# Mutating a minibinder against an Oreochromis pyrin domain-containing protein

The starting design is a 76-residue helical minibinder that lays its first two helices, and the loop joining them, against a pyrin domain-containing protein from Oreochromis. All structures and changes in binding described here come from computation, and none has been measured.

Target sequence: KMTTPKEILLETLEHLGHDDFEKFKWHLKNNGSVEGLPAIPESKLENAERTDIVDLMFHTYCINTFEVTKNLLGSINRNDLLENLNNIIPEPKAFCWQHSHYHASLRQHH

Starting design: SLRAEVERLLRRAFDIFLETPLVNPYEHYQKLKRLQRLAKGDVEEARREAERFLEEMKRIKREVEAEEAAEEAAAQ

In silico complex, binder last:
């Protein structure tokens, strides 16, 4: 069945329970997920629904949105969702380390 | 600046990508990310390729819309 990439992101966030979704928002606010990209202010996150988060992320991160999402899913220990999203929208390999990148890539930059 | 123009082209292509119902978005996403990386180096080539990619995304969206219209007509 055909879905849009925007719908794929929303569905991914909808698989997060309440606690995981709050953790996801916490990481967006405190942004250690991808060096060099901005954090989203708490005032925009505080009462945001999942659809609001999708819109905020696309406006803030644009082309980088899926990479940020994957990093955050790893940070909250939802590697099942990270792997699923990566199977649908994989990041380009930067040699031969692409699949292991999502577990460790931010640690290498820090 | 030329980098800003490339960024705008890629944002336009990304917006079309986001809203296009695709069976397999893999190749289009990969191309977009590679062009983003190319723009950090060879910005003039990135501009040319971004323009081609934007036109490709526009064509794909039109083809998807035409396919959906044909399916709707056939169901009647």
């Amino acid at each position: 069945k055909m879905t849009t990439p925007k719908e794929i992101l929303l569905e991914t966030l909808e698989h997060l329970g309440h606690d995981d979704f709050e953790k996801f928002k916490w990481h967006l606010k405190n942004n250690g997920s991808v060096e060099g990209l901005p954090a989203i202010p708490e005032s925009k996150l505080e009462n945001a629904e999942r659809t609001d988060i999708v819109d905020l992320m696309f406006h803030t991160y644009c082309i980088n949105t899926f990479e940020v999402t994957k990093n955050l899913l790893g940070s909250i220990n939802r590697n099942d969702l990270l792997e699923n999203l990566n199977n649908i929208i994989p990041e380009p390999k930067a040699f031969c380390w692409q699949h292991s990148h999502y577990h460790a890539s931010l640690r290498q930059h820090h | 600046s030329l980098r800003a123009e490339v960024e705008r082209l890629l944002r336009r292509a990304f917006d079309i990508f986001l809203e296009t119902p695709l069976v397999n978005p893999y190749e289009h996403y990969q191309k977009l990310k590679r062009l983003q990386r190319l723009a950090k180096g060879d910005v003039e080539e990135a501009r040319r390729e971004a323009e081609r990619f934007l036109e490709e995304m526009k064509r794909i969206k039109r083809e998807v819309e035409a396919e959906e219209a044909a399916e709707e007509a056939a169901a009647q």

Binder helix 1 meets the target around Phe58, Cys62, Ile63 and Phe66, and also at Pro5 and Lys6. The connecting loop lies along the target's N-terminus, while helix 2 spans target Ile63 to Glu67 and Ile88 to Pro92. Each trial is compared with the baseline, the best design up to that point.

## Trial 1: Y29V

Binder Tyr29, on helix 2, packs against target Phe66, Ile89, Pro90 and Glu91, and hydrogen-bonds to Glu91. With valine in its place, predicted binding is greatly reduced. Val29 reaches only target Ile63, and the binder shifts, losing backbone hydrogen bonds at target Lys6 and Pro90. Valine is probably too short to span this site, and it has no polar group to offer the glutamate.

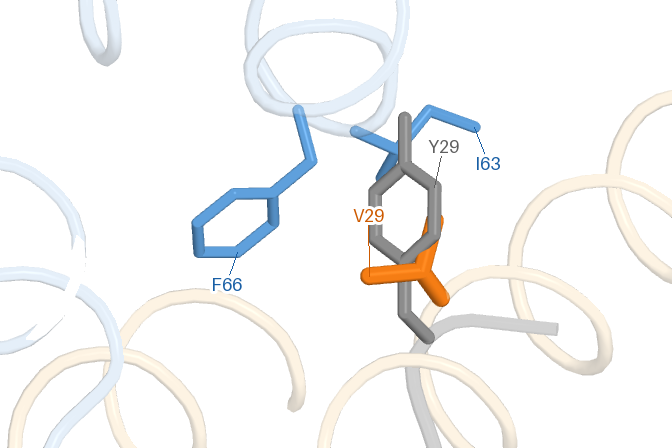
Y29V near target Ile63 and Phe66, with the old binder laid onto the new pose, the old side chain gray, the new one orange and target residues blue. Here and below, any dashes link polar atoms that lie close in one sampled model; the text follows the consensus of the predictions, so the two can differ.

## Trial 2: K33A

One turn further along, binder Lys33 forms a salt bridge with target Glu67, hydrogen-bonds to Asn64 and rests on Pro92. The alanine variant comes out far behind in the prediction, and no reliable pose emerges. A methyl group supplies neither reach nor charge, so the loss of lysine's polar links is a plausible cause.

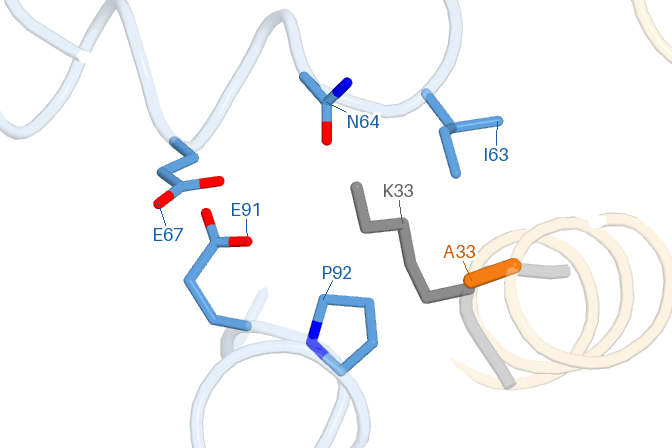
K33A with target Ile63, Asn64, Glu67, Glu91 and Pro92.

## Trial 3: F14Y

Binder Phe14, on helix 1, sits against target Phe58, Cys62, Ile63 and Phe66. Adding a hydroxyl to its ring is predicted to be strongly deleterious. The variant cannot be placed with confidence, so its contacts are unknown. The site is largely nonpolar and may accommodate the extra polar group poorly.

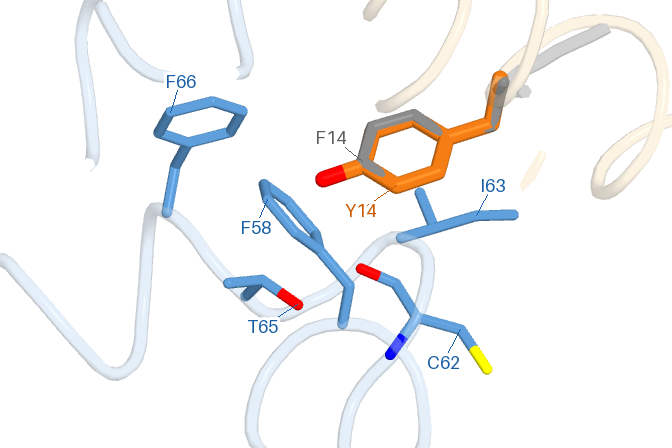
F14Y laid onto the earlier design's pose, beside target Phe58, Cys62, Ile63 and Phe66.

## Trial 4: F17W

Binder Phe17, also on helix 1, touches only target Pro5. With tryptophan here, the design is predicted to bind much more tightly, and it becomes the baseline.

Trp17 keeps Pro5 and extends to target Phe66 and Ile89, so the larger ring probably covers hydrophobic surface that phenylalanine leaves unused. The rest of the interface adjusts too. Binder Arg11 gains a hydrogen bond to the backbone of target His59, while hydrogen bonds from binder Gln30 and Lys33 to target Pro90 and Asn64, respectively, disappear.

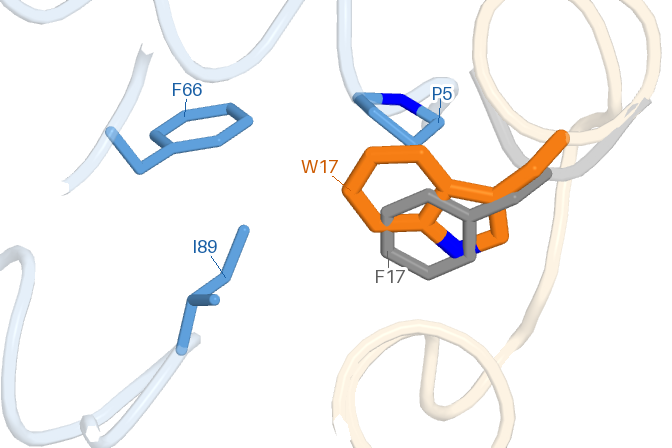
F17W with target Pro5, Phe66 and Ile89.

## Trial 5: F14Y

The tyrosine mutation is now made alongside Trp17, in a baseline where binder Phe14 contacts target Phe58, Cys62 and Ile63. Predicted binding is sharply reduced.

This time there is a pose to inspect. Tyr14 keeps those neighbors and hydrogen-bonds to the backbone of target Phe58 and Cys62. However, binder Trp17 loses target Ile89, binder Ala-free packing aside, and the main chain of binder Leu18 loses its hydrogen bond to target Lys6. Making room for the hydroxyl may unsettle helix 1 by more than the new bonds repay.

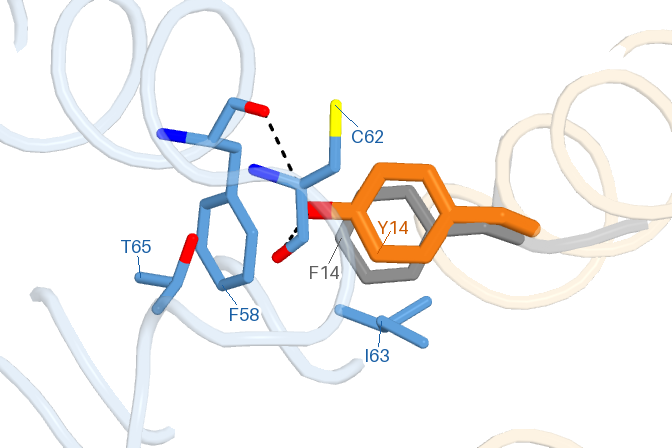
F14Y with target Phe58, Cys62, Ile63 and Thr65.

## Trial 6: Y29M

In this baseline, binder Tyr29 lies against target Phe66 and Ile89 and hydrogen-bonds to Glu91. The methionine variant is predicted to bind more weakly. Met29 touches target Ile63 and Ile89 but gives up Phe66 and Glu91, and binder Arg11 loses its backbone hydrogen bond to target His59. A long, flexible side chain seems to replace some of tyrosine's packing, but it cannot stand in for the hydroxyl.

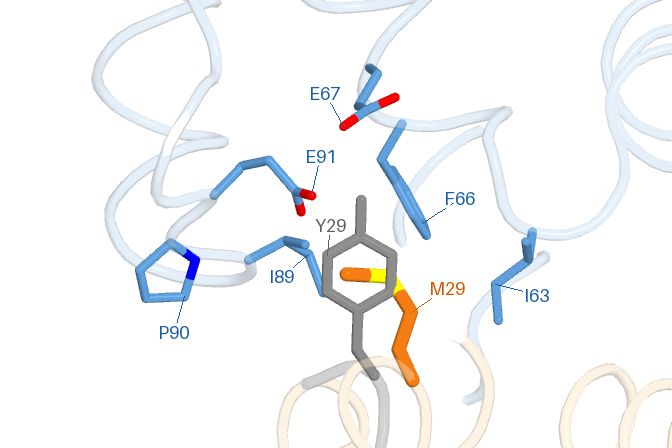
Y29M with target Ile63, Phe66, Ile89 and Glu91.

## Trial 7: W17A

Binder Trp17, which bridges target Pro5, Phe66 and Ile89, is cut back to alanine. The mutation is predicted to be severely deleterious and leaves the binder without a well-defined pose. This supports the idea that the ring is a major hydrophobic anchor.

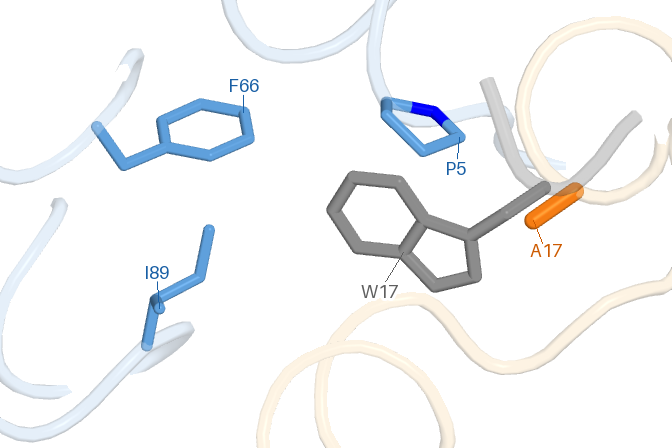
W17A with target Pro5, Phe66 and Ile89.

## Trial 8: L32I

Binder Leu32, on helix 2, leans on target Ile63. Swapping it for its isomer leaves predicted binding essentially unchanged, and the baseline keeps leucine. Ile32 makes the same contact, while polar interactions elsewhere come and go with no clear net effect. Either branching pattern apparently covers this surface adequately.

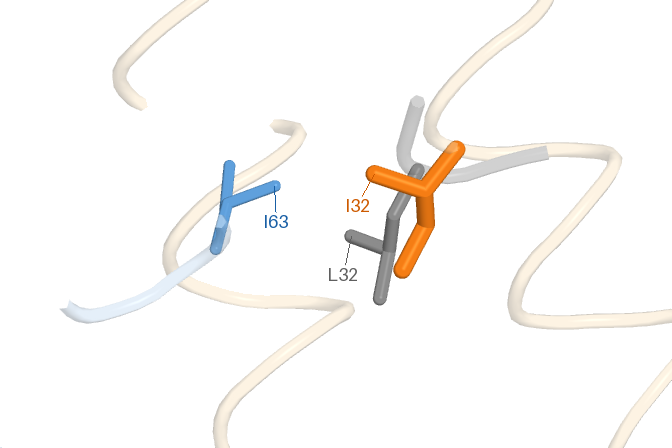
L32I beside target Ile63.

## Trial 9: L10Y

Binder Leu10 also contacts target Ile63, approaching from helix 1. Tyrosine here comes out far behind in the prediction. Despite its size, Tyr10 only grazes Ile63. Binder Arg11 loses its contacts with target His59 and Cys62, and binder Trp17 comes away from target Phe66. The rigid ring probably fits poorly and disturbs how the helix sits.

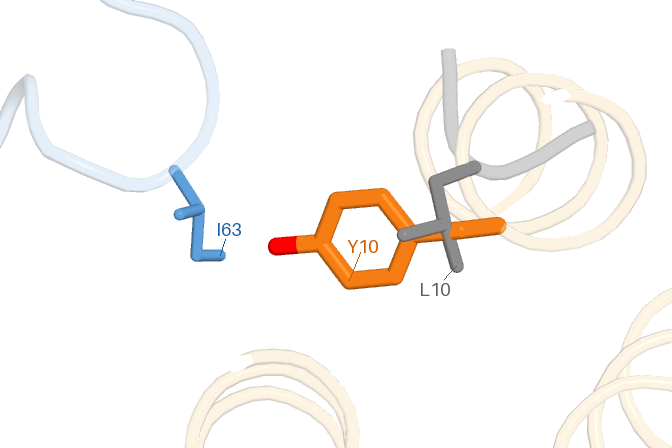
L10Y beside target Ile63.

## Trial 10: L18A

Binder Leu18 packs against target Lys6 and Phe58, and its backbone hydrogen-bonds to that of Lys6. With alanine, predicted binding is improved, and the mutation joins F17W in the baseline.

Ala18 keeps the hydrogen bond, which needs no particular side chain, and still touches target Phe58. Its packing on Lys6 goes, while binder Pro25 gains contact with target Ile89. The smaller residue may let the binder settle more comfortably, though the contacts alone do not establish why it helps.

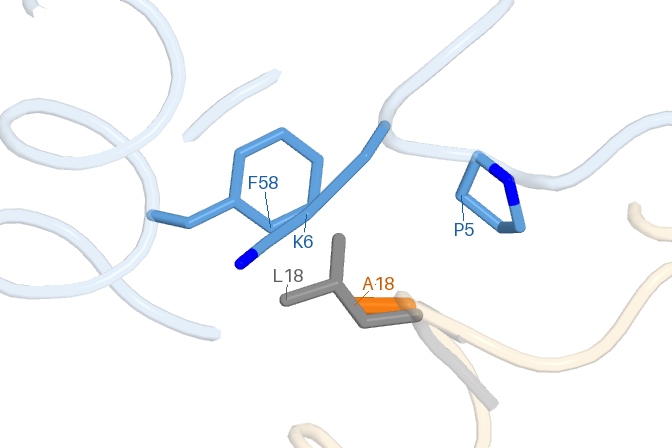
L18A with target Pro5, Lys6 and Phe58.

## Trial 11: Y29Q

Binder Tyr29, still engaging target Phe66, Ile89 and Glu91, is changed to glutamine. The variant is predicted to bind far more weakly. Gln29 touches only target Ile63, and binder Leu10 and Arg11 also lose contacts. Although an amide can donate hydrogen bonds, this one forms none with Glu91. Polarity seems insufficient without the reach and flat packing surface of tyrosine.

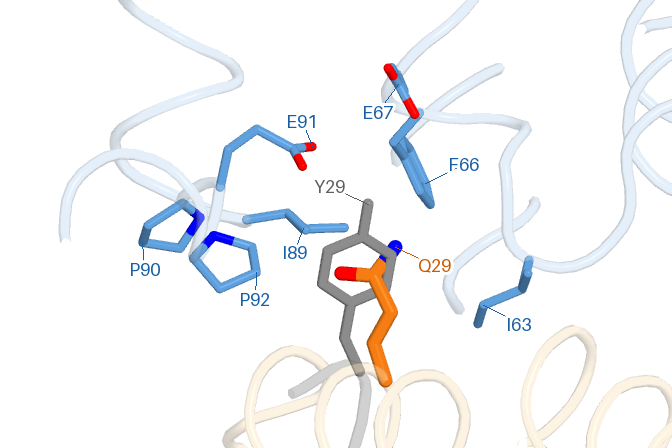
Y29Q with target Ile63, Phe66, Ile89 and Glu91.

## Trial 12: E68S

Binder Glu68, on helix 3, has no persistent contact with the target. Serine is predicted to be neutral, so the baseline stands. Ser68 is likewise unengaged, which probably explains why removing the charge matters so little.

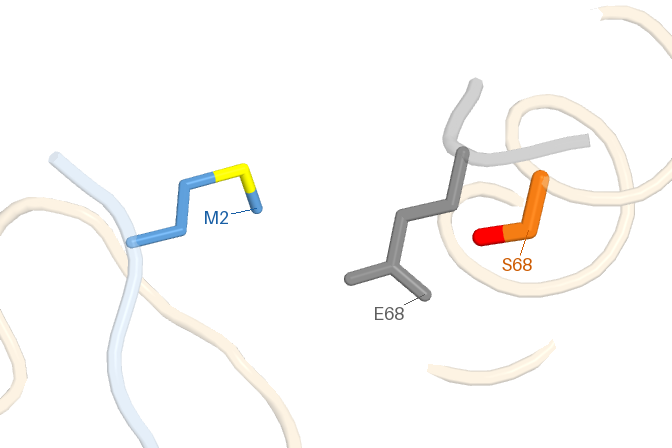
E68S, shown with target Met2.

## Trial 13: W17L

Binder Trp17, which in the current baseline rests on target Pro5 and Phe66, is replaced by leucine. Predicted binding is greatly reduced, and the pose becomes uncertain. Leucine is hydrophobic, yet like alanine it lacks a broad, flat face. Taken with the gain over phenylalanine, this suggests that the site rewards a large aromatic surface.

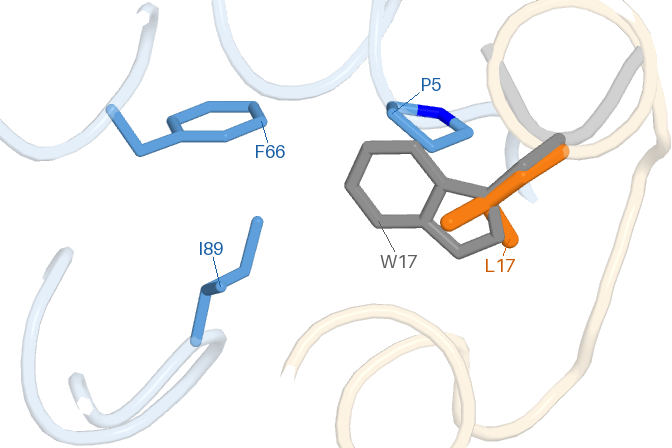
W17L with target Pro5, Phe66 and Ile89.

## Trial 14: E68A

Binder Glu68, still without a steady partner on the target, is now mutated to alanine. The variant comes out level in the prediction and is not carried forward. Ala68 makes no lasting contact either, and alanine's preference for helices brings no evident benefit.

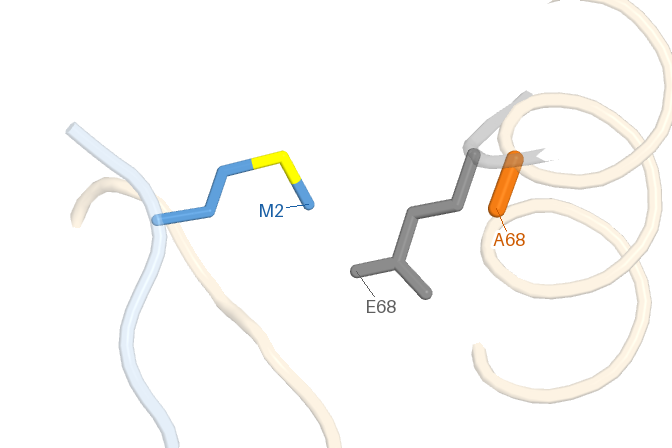
E68A, shown with target Met2.

## Trial 15: V23I

Binder Val23, in the loop between helices 1 and 2, touches target Met2. With isoleucine, predicted binding is about the same, and valine stays. Ile23 meets the same methionine and finds no new partner, so the added carbon seems to contribute little.

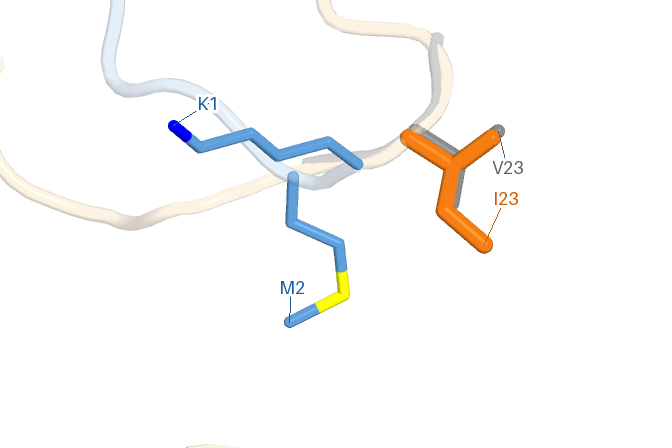
V23I with target Lys1 and Met2.

## Trial 16: Y26W

Binder Tyr26, near the start of helix 2, lies on target Ile89 and Pro90. The tryptophan variant comes out behind in the prediction.

Trp26 actually touches more of the target, adding Ile8, Phe66 and Ile88. But binder Tyr29 loses its hydrogen bond to target Glu91 and bonds to the backbone of Ile63 instead, while binder Pro25 and Leu10 lose packing contacts. The bigger ring appears to gain its surface at the expense of its neighbors.

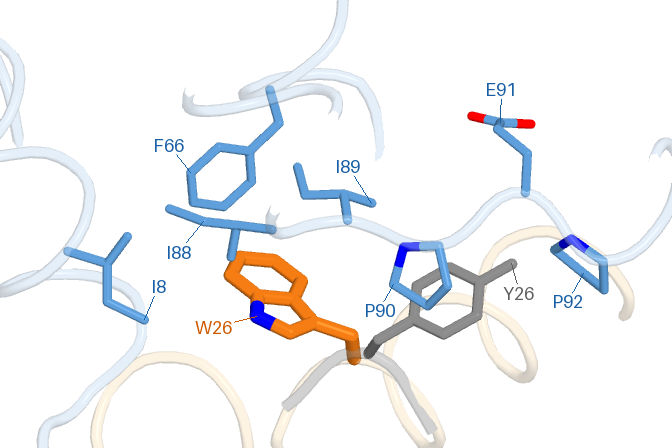
Y26W with target Ile8, Phe66, Ile88, Ile89 and Pro90.

## Trial 17: Y29W

Binder Tyr29, with its ring on target Phe66 and Ile89 and its hydrogen bond to Glu91, is enlarged to tryptophan. This is predicted to be strongly deleterious.

Trp29 retains Phe66 and Ile89 and adds target Ile63, but it loses Glu91. Binder Lys33 also loses its salt bridge to that glutamate and its packing on target Pro92. Every replacement tried at position 29 forfeits the Glu91 hydrogen bond, which suggests that tyrosine's particular pairing of ring and hydroxyl is what suits the site.

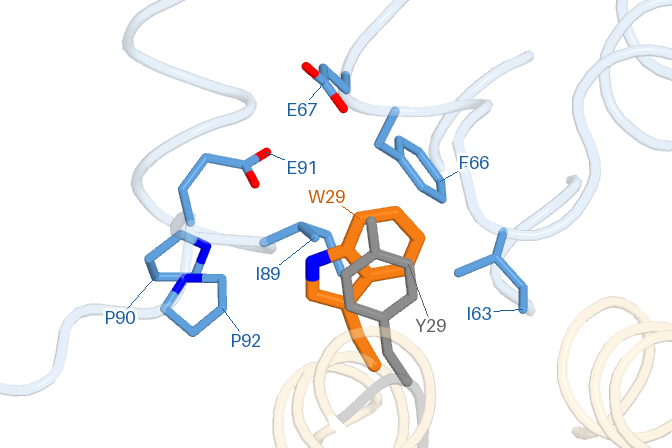
Y29W with target Ile63, Phe66, Ile89, Glu91 and Pro92.

## The final design

The best design carries F17W+L18A. It is predicted to bind much more tightly than the starting design, with a confidently modelled interface.

Final sequence: SLRAEVERLLRRAFDIWAETPLVNPYEHYQKLKRLQRLAKGDVEEARREAERFLEEMKRIKREVEAEEAAEEAAAQ

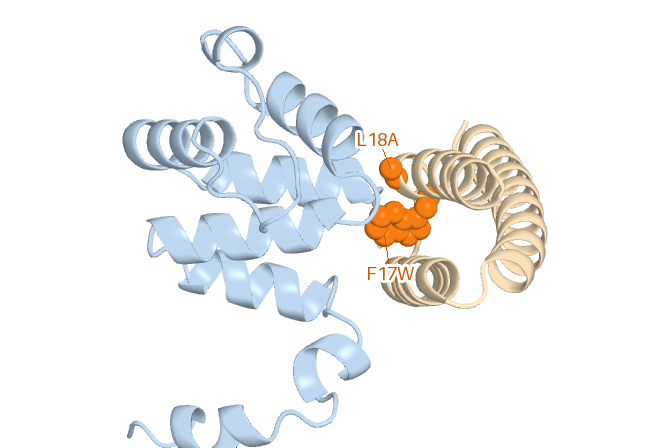
The whole final complex, with the target pale blue, the binder pale orange and the side chains that differ from the start as orange spheres.

## What this target wants from a binder

The predictions favor an aromatic core with closely matched shapes: binder Phe14 against target Phe58, Cys62 and Ile63, binder Trp17 over target Pro5 and Phe66, and binder Tyr29 on target Phe66 and Ile89, hydrogen-bonded to Glu91. They also favor a long, positively charged side chain at binder position 33, where lysine pairs with target Glu67 and Glu91, although only alanine was tested against it.

Around that core, the predictions prefer alanine to leucine at binder position 18, whose backbone bonds to target Lys6, and they prefer leucine at 10 and tyrosine at 26 to the larger rings tried. Binder positions 23 and 32 tolerate isoleucine, and position 68 is indifferent to the changes made.

The changes to avoid, by these predictions, are a hydroxyl on binder Phe14, a smaller side chain at 17, removal of the lysine at 33, and any replacement at 29 that gives up target Glu91. Added contacts deserve caution, since here they can come with weaker predicted binding when neighboring interactions are lost.